# Fitting a minibinder to a DUF218 protein

The target surface combines glycine-containing loops, acidic and basic side chains, and a helix bearing tyrosine and tryptophan. It belongs to a cyanobacterial DUF218 domain-containing protein, and a 68-residue minibinder covers it. Every structure and binding outcome here comes from computation rather than experiment.

Target: MHRLIPITLLLSLGVVWGLNRVAVAQRSPQAIFVLGGDPQREQFAAELAQTHPDLPIWVSSGSNPEYAEWVFSQAGVPRSRLHLDYQATDTLSNFTSLADRFQQQGIQHVYLVTSDYHMRRALVIANIVFASRGITFEPVPVPSDRASESWRKAIRDGGRAIIWVLLGPEAELWLSKAWPQVLATQTV

Starting binder: RRFRRFRFNDDDNDELQRDIDDIYDTAERRGMTEDELYPIIARFLEAYSRGRGDYRERVRRALRRYAR

Predicted complex (target, then binder):
Amino acid sequence: MHRLIPITLLLSLGVVWGLNRVAVAQRSPQAIFVLGGDPQREQFAAELAQTHPDLPIWVSSGSNPEYAEWVFSQAGVPRSRLHLDYQATDTLSNFTSLADRFQQQGIQHVYLVTSDYHMRRALVIANIVFASRGITFEPVPVPSDRASESWRKAIRDGGRAIIWVLLGPEAELWLSKAWPQVLATQTV
Amino acid sequence: RRFRRFRFNDDDNDELQRDIDDIYDTAERRGMTEDELYPIIARFLEAYSRGRGDYRERVRRALRRYAR
Repeated sequence: MHRLIPITLLLSLGVVWGLNRVAVAQRSPQAIFVLGGDPQREQFAAELAQTHPDLPIWVSSGSNPEYAEWVFSQAGVPRSRLHLDYQATDTLSNFTSLADRFQQQGIQHVYLVTSDYHMRRALVIANIVFASRGITFEPVPVPSDRASESWRKAIRDGGRAIIWVLLGPEAELWLSKAWPQVLATQTV
Repeated sequence: RRFRRFRFNDDDNDELQRDIDDIYDTAERRGMTEDELYPIIARFLEAYSRGRGDYRERVRRALRRYAR
């Protein structure tokens, strides 16, 4: 005998998920979030910021502070809108290093800016890490001529993102507070 | 004078990284300022992108999709 309840539940979850994606696409973004790794993403984001003068810009591990500030200044973007963060060392940490900060600042919906070839991997991670924090996003692919990254990279990082969520990301931050305050303050 | 250099996080950009490092090396040897160097880097990146056809039009089309 077939299990009709599991099939009906899966269909209902699919409909709810689909309706949520449509609703998310209608939200007004509260920030521009840029994944580092290609300085052309910063240039694109600077142009996007010109058409959204009220949005703060967050760049995760971009080119470097001096070049990034120059790029945005050339676009007429005030420095006060620009938030440069350099904690991340990979695509997963682009999201995990900023997710709680966005949540604390009431940033619930963002433009997610990265290169079109990288967007597949970024979306897999975002749908796990940001979703776990109630942060929604609208993908903004920066045009390139590069072929999309392999699904193997996306699946690998999806697995790492699931592990991060399961280990308790707040617990990870809380556990880092159990380390000496010197590491957490960077004043030493 | 040495500049703080940026590094691409994507290993598929190794040739681009090498070219950027060469520009930085030249700038350091010539004693350039950031105000002299950064326009050169920006023009190099733009020219690199233009070698791919209609890059600026594709960027404008993408921006129009997300404009208010």

Each round mutates the baseline, the best binder so far. Mutated positions always belong to the binder.

## Round 1

Problem: Mutate N to P at position 9 and Y to R at position 48. N9 grazes target G36, G37 and S61; Y48 grazes target Q40. Is predicted binding up, down or flat?

Solution: Up, and both mutations enter the baseline. The binder shifts, P9 brushes target T89, and R48 has no steady partner. Proline may stiffen the loop, but neither mutation is tested alone.

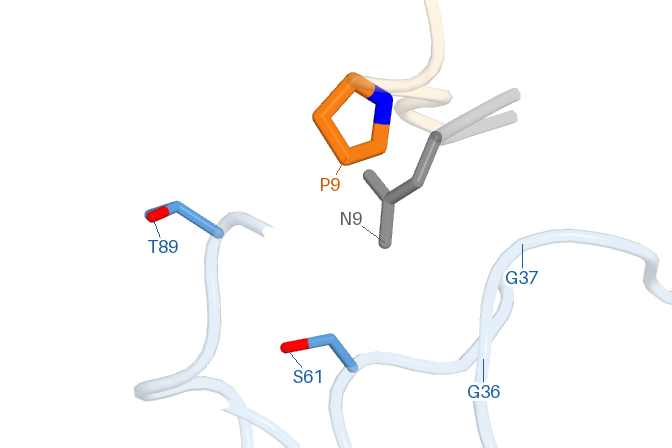
N to P at position 9, old side chain gray and new orange, with target G36, G37, S61 and T89 in blue. Only one of the repeated predictions is pictured each time, with dashes for its possible hydrogen bonds; some don't hold up in repeat predictions, and the text doesn't count them.

## Round 2

Problem: Binder E46 skims target Q40. Is E to L at position 46 a predicted gain of binding?

Solution: No, it is neutral, and the baseline stays. Leucine finds no lasting contact.

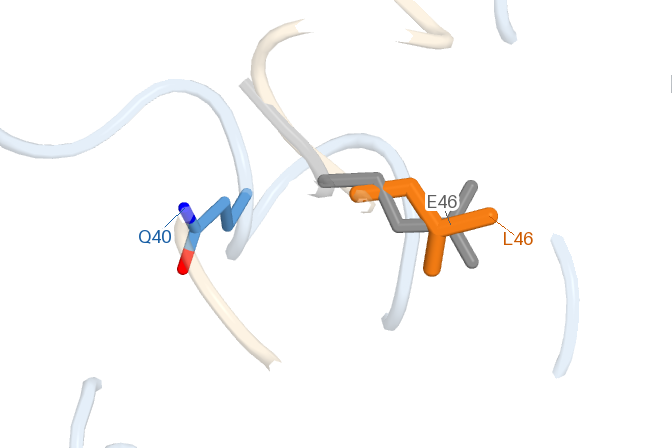
E to L at position 46, with target Q40.

## Round 3

Problem: Binder P39 rests against target W70, and binder R50 grazes target D145. How do P to A at position 39 and R to S at position 50 alter modelled recognition?

Solution: It is essentially unchanged. Alanine still meets W70, so a small side chain apparently suffices; serine makes no steady contact.

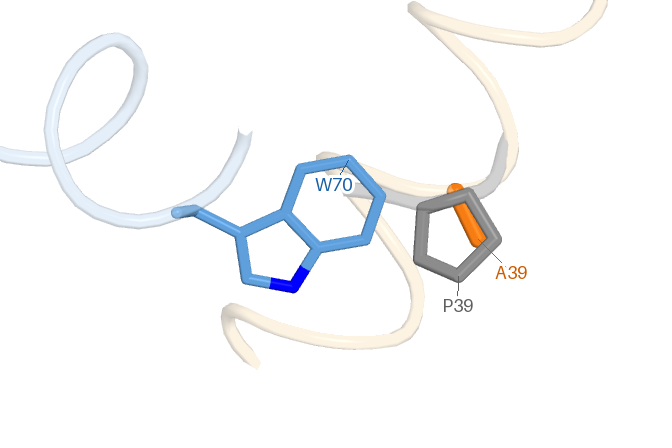
P to A at position 39, with target W70.

## Round 4

Problem: Binder G51 brushes target D145. With G to N at position 51, is predicted binding up, down or flat?

Solution: Flat. Asparagine finds no partner. The binder shifts, bringing its third helix against target F44, P143 and D145 without evident benefit.

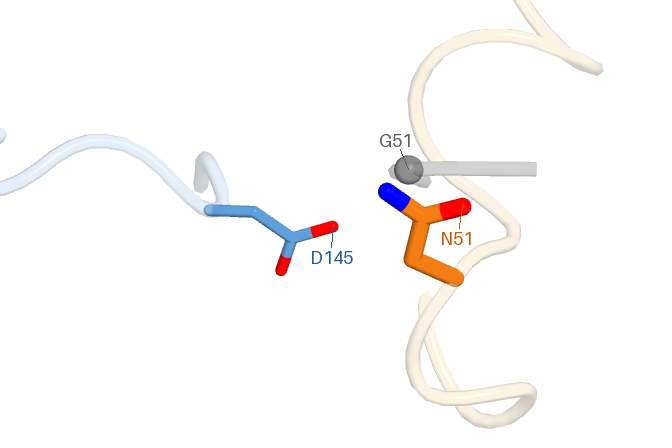
G to N at position 51, with target D145.

## Round 5

Problem: Binder R4 contacts target N64 and P65 and salt-bridges target E66. Does R to N at position 4 gain predicted binding?

Solution: No, it is neutral. Asparagine keeps the backbone hydrogen bond to N64 and hydrogen-bonds to E66, perhaps replacing the salt bridge.

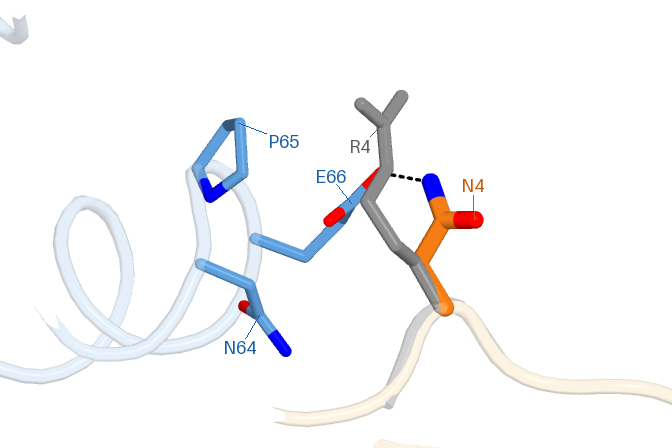
R to N at position 4, with target N64, P65 and E66.

## Round 6

Problem: E to Q at position 46 removes a charge beside target Q40. How does modelled recognition respond?

Solution: It holds steady. Glutamine only skims target Q40 and Q43, suggesting a peripheral position.

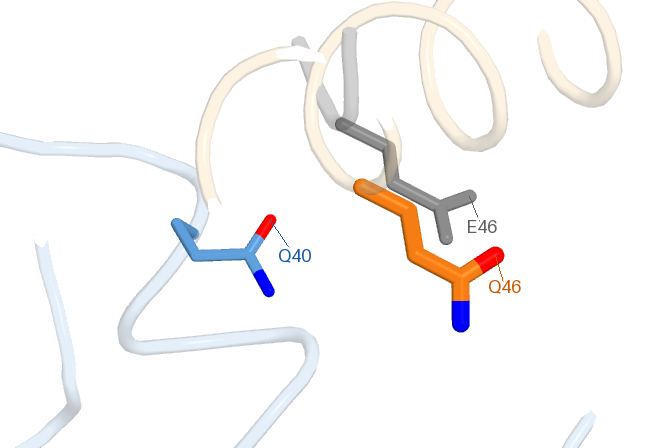
E to Q at position 46, with target Q40.

## Round 7

Problem: Mutate L to I at position 16 and R to I at position 50, which graze target P39 and D145 respectively. Is predicted binding up, down or flat?

Solution: Down, so both are dropped. I16 meets target P39, I50 has no steady partner, and binder N13 loses its hydrogen bond to target G37's backbone. That loss may contribute, as may repulsion between binder D11 and target D90.

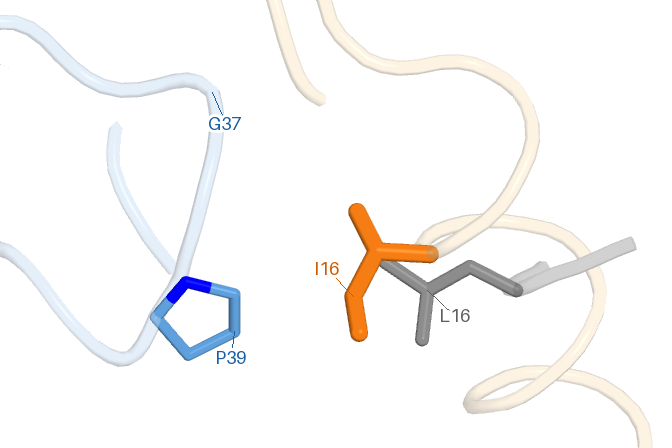
L to I at position 16, with target G37 and P39.

## Round 8

Problem: Binder F6 nestles among target P39, S63, N64 and Y67; binder P39 meets target W70. Do F to M at position 6 and P to A at position 39 gain predicted binding?

Solution: No, the pair is neutral. The binder shifts, but methionine retains S63 and Y67 and alanine retains W70, which may be enough.

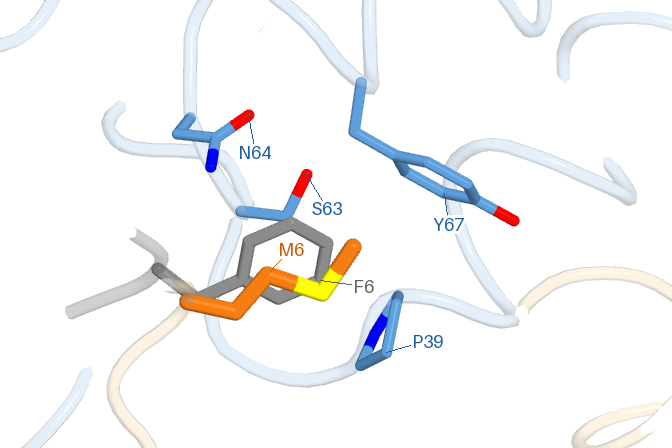
F to M at position 6, with target P39, S63, N64 and Y67.

## Round 9

Problem: Binder L45, in the second helix, lies against target P39 and Y67. How does L to T at position 45 alter modelled recognition?

Solution: It improves greatly, giving a new baseline. Threonine still touches target P39 and adds a hydrogen bond to target Q43. Binder A42's backbone now bonds to target Y67, while binder P9 and I20 reach target D90 and P39 respectively. A smaller side chain with a hydroxyl probably lets the helix settle into this partly polar patch.

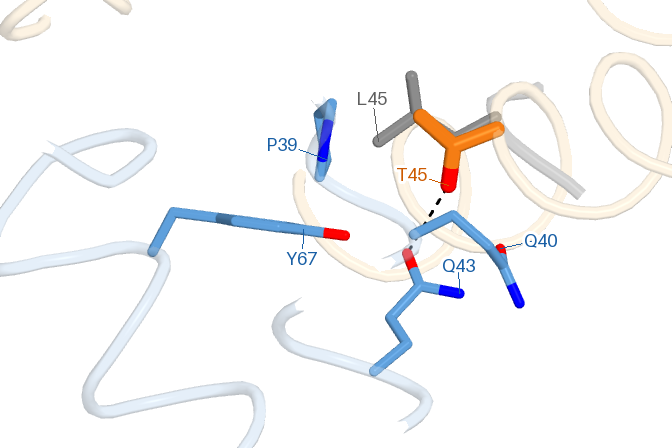
L to T at position 45, with target P39, Q40, Q43 and Y67.

## Round 10

Problem: Binder P9 touches target G36, S61, T89 and D90; binder Y24 hydrogen-bonds to target N64. With P to I at position 9 and Y to F at position 24, is predicted binding up, down or flat?

Solution: Up, and both join the baseline. Isoleucine keeps S61, T89 and D90, while phenylalanine, lacking the hydroxyl, releases N64. Binder A42's backbone gains a hydrogen bond to target Q43. Better seating may explain the gain, though neither mutation is isolated.

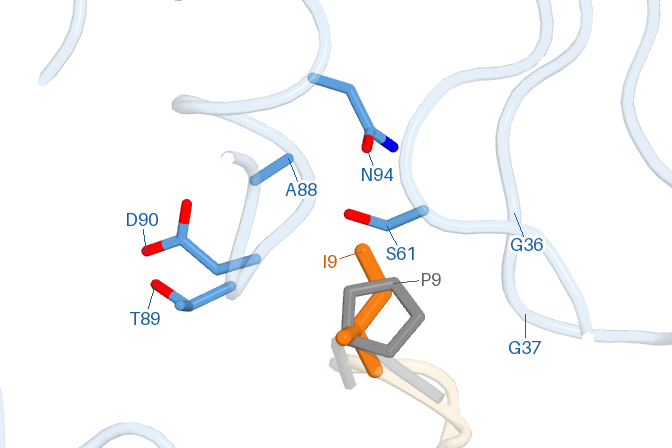
P to I at position 9, with target G36, S61, T89 and D90.

## Round 11

Problem: Combine F to M at position 6, against target P39, S63, N64 and Y67, with R to E at position 29, which lacks a target partner. Is this a predicted gain?

Solution: No, it is neutral. Methionine again keeps S63 and Y67, and the charge reversal seems to lie outside the interface.

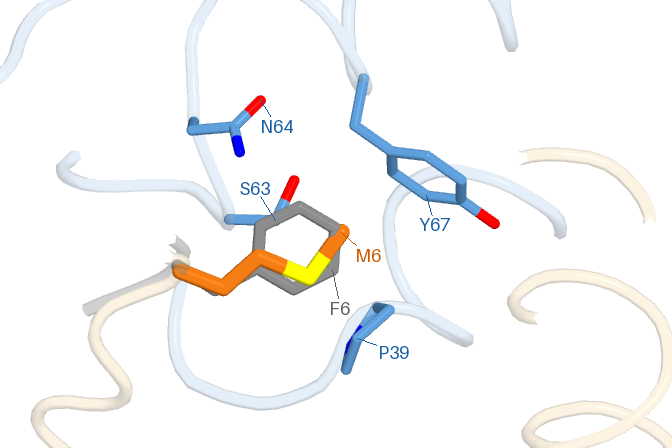
F to M at position 6, with target P39, S63, N64 and Y67.

## Round 12

Problem: Binder P39 meets target W70; binder R48 sits near the similarly charged target R146. How do P to F at position 39 and R to Y at position 48 alter modelled recognition?

Solution: It worsens, and the baseline stays. Phenylalanine touches W70, tyrosine finds no steady partner, and binder A42 loses its hydrogen bonds to target Q43 and Y67. Bulk at position 39 may displace the helix, though losing arginine could also matter.

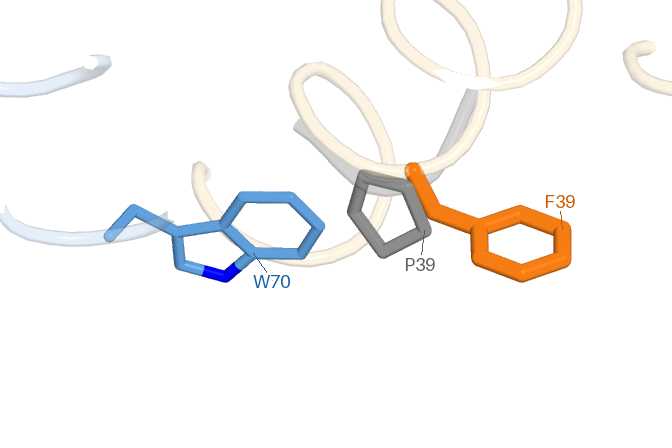
P to F at position 39, with target W70.

## Round 13

Problem: Binder Y38 lies against target E66, Y67 and W70, and binder I41 against target Y67. With Y to F at position 38 and I to L at position 41, is predicted binding up, down or flat?

Solution: Flat. Both replacements keep those contacts, probably because their size and chemistry change little.

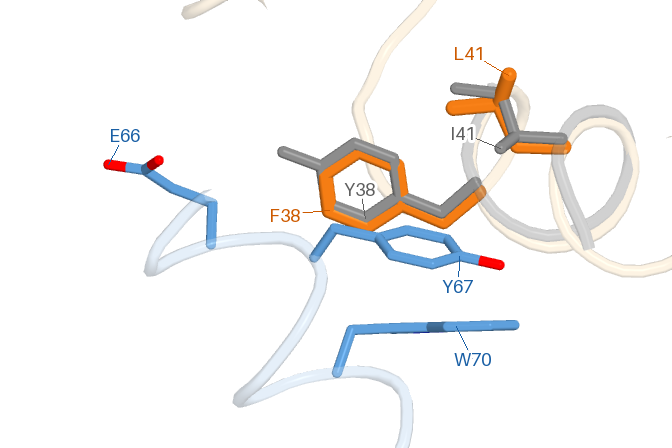
Y to F at position 38 and I to L at position 41, with target E66, Y67 and W70.

## Round 14

Problem: Binder F6 and Y38 share target Y67. Do F to M at position 6 and Y to F at position 38 gain predicted binding?

Solution: No, together they are neutral. Methionine gives up target P39 and N64, but both residues still cover Y67, apparently well enough.

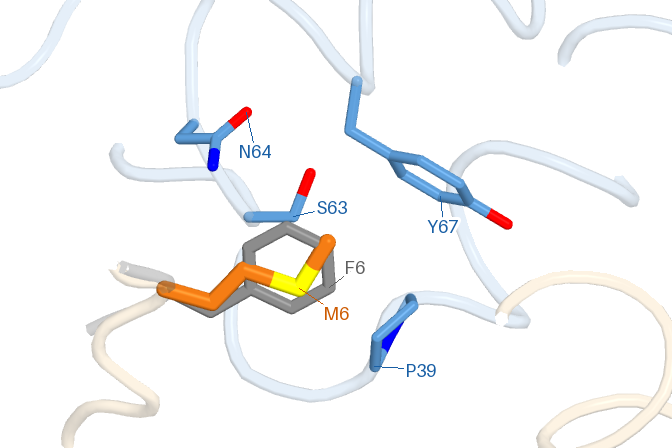
F to M at position 6, with target P39, S63, N64 and Y67.

## Round 15

Problem: How does Y to F at position 38 alone, against target E66, Y67 and W70, alter modelled recognition?

Solution: It stays about level. All three contacts persist, suggesting the hydroxyl is dispensable.

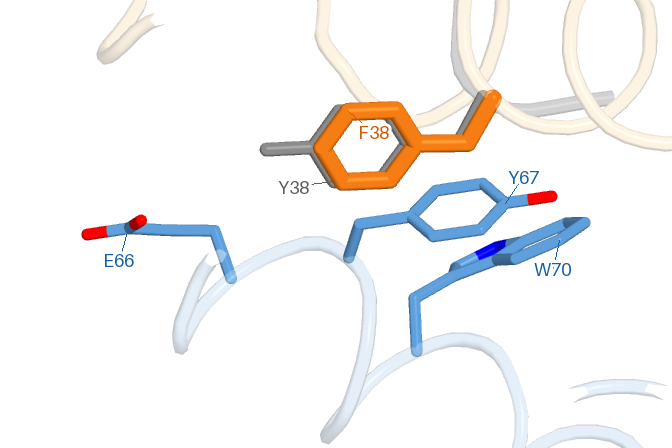
Y to F at position 38, with target E66, Y67 and W70.

## Round 16

Problem: Binder R7 pairs backbones with target S63; binder D12 salt-bridges target K153. With R to H at position 7 and D to Y at position 12, is predicted binding up, down or flat?

Solution: Flat. Histidine only brushes target G62 and S63. Y12 leans on target E149 and bonds through its backbone to target R146, possibly offsetting the losses.

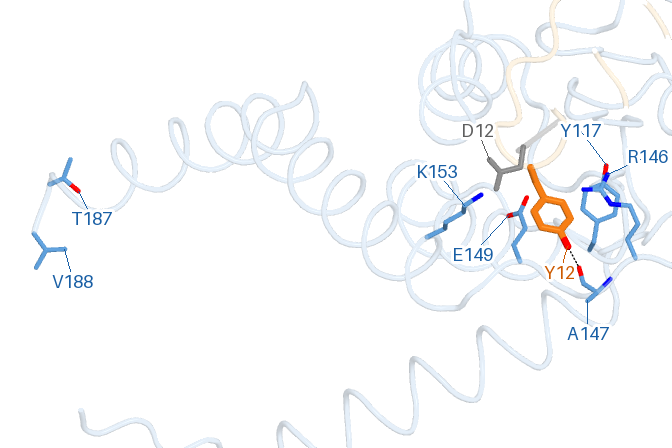
D to Y at position 12, with target R146, E149 and K153.

## Round 17

Problem: Binder R7 and S49 pair backbones with target S63 and D145 respectively, and S49 also touches target Q40. Do R to I at position 7 and S to N at position 49 gain predicted binding?

Solution: No, the pair is neutral. Isoleucine loses the S63 bond. Asparagine keeps serine's contacts, touches target S144 and hydrogen-bonds to target P143's backbone, perhaps an even trade.

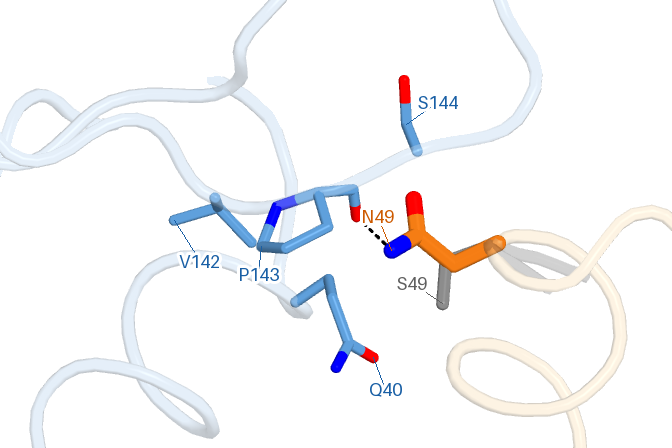
S to N at position 49, with target Q40, P143 and S144.

## What this target wants

The best design comes from round 10 and is predicted to bind far better than the start. It carries I9, F24, T45 and R48.

Final binder: RRFRRFRFIDDDNDELQRDIDDIFDTAERRGMTEDELYPIIARFTEARSRGRGDYRERVRRALRRYAR

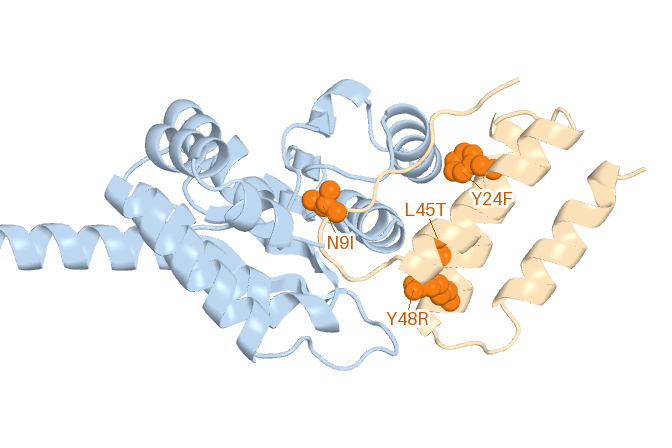
The final complex, target pale blue and binder pale orange, with side chains changed from the start as orange spheres.

The predictions favor an interface carried by the binder's opening loop and second helix. The clearest preference is for small, hydrogen-bonding threonine at position 45, beside target P39 and Q43. Nearby, they favor an aromatic ring at 38, an aliphatic side chain at 41 and small residues at 39 and 42, covering target Y67 and W70. The favored loop has hydrophobic residues at 6, 8 and 9, a polar partner for target E66 at 4, and asparagine at 13.

Arginine at 48 fares better than tyrosine, though only in paired mutations, and the changes at 46 and 51 offer little. The predictions argue against combinations that cost binder N13 its bond to target G37, or that add bulk at position 39 and strip binder A42 of both backbone hydrogen bonds.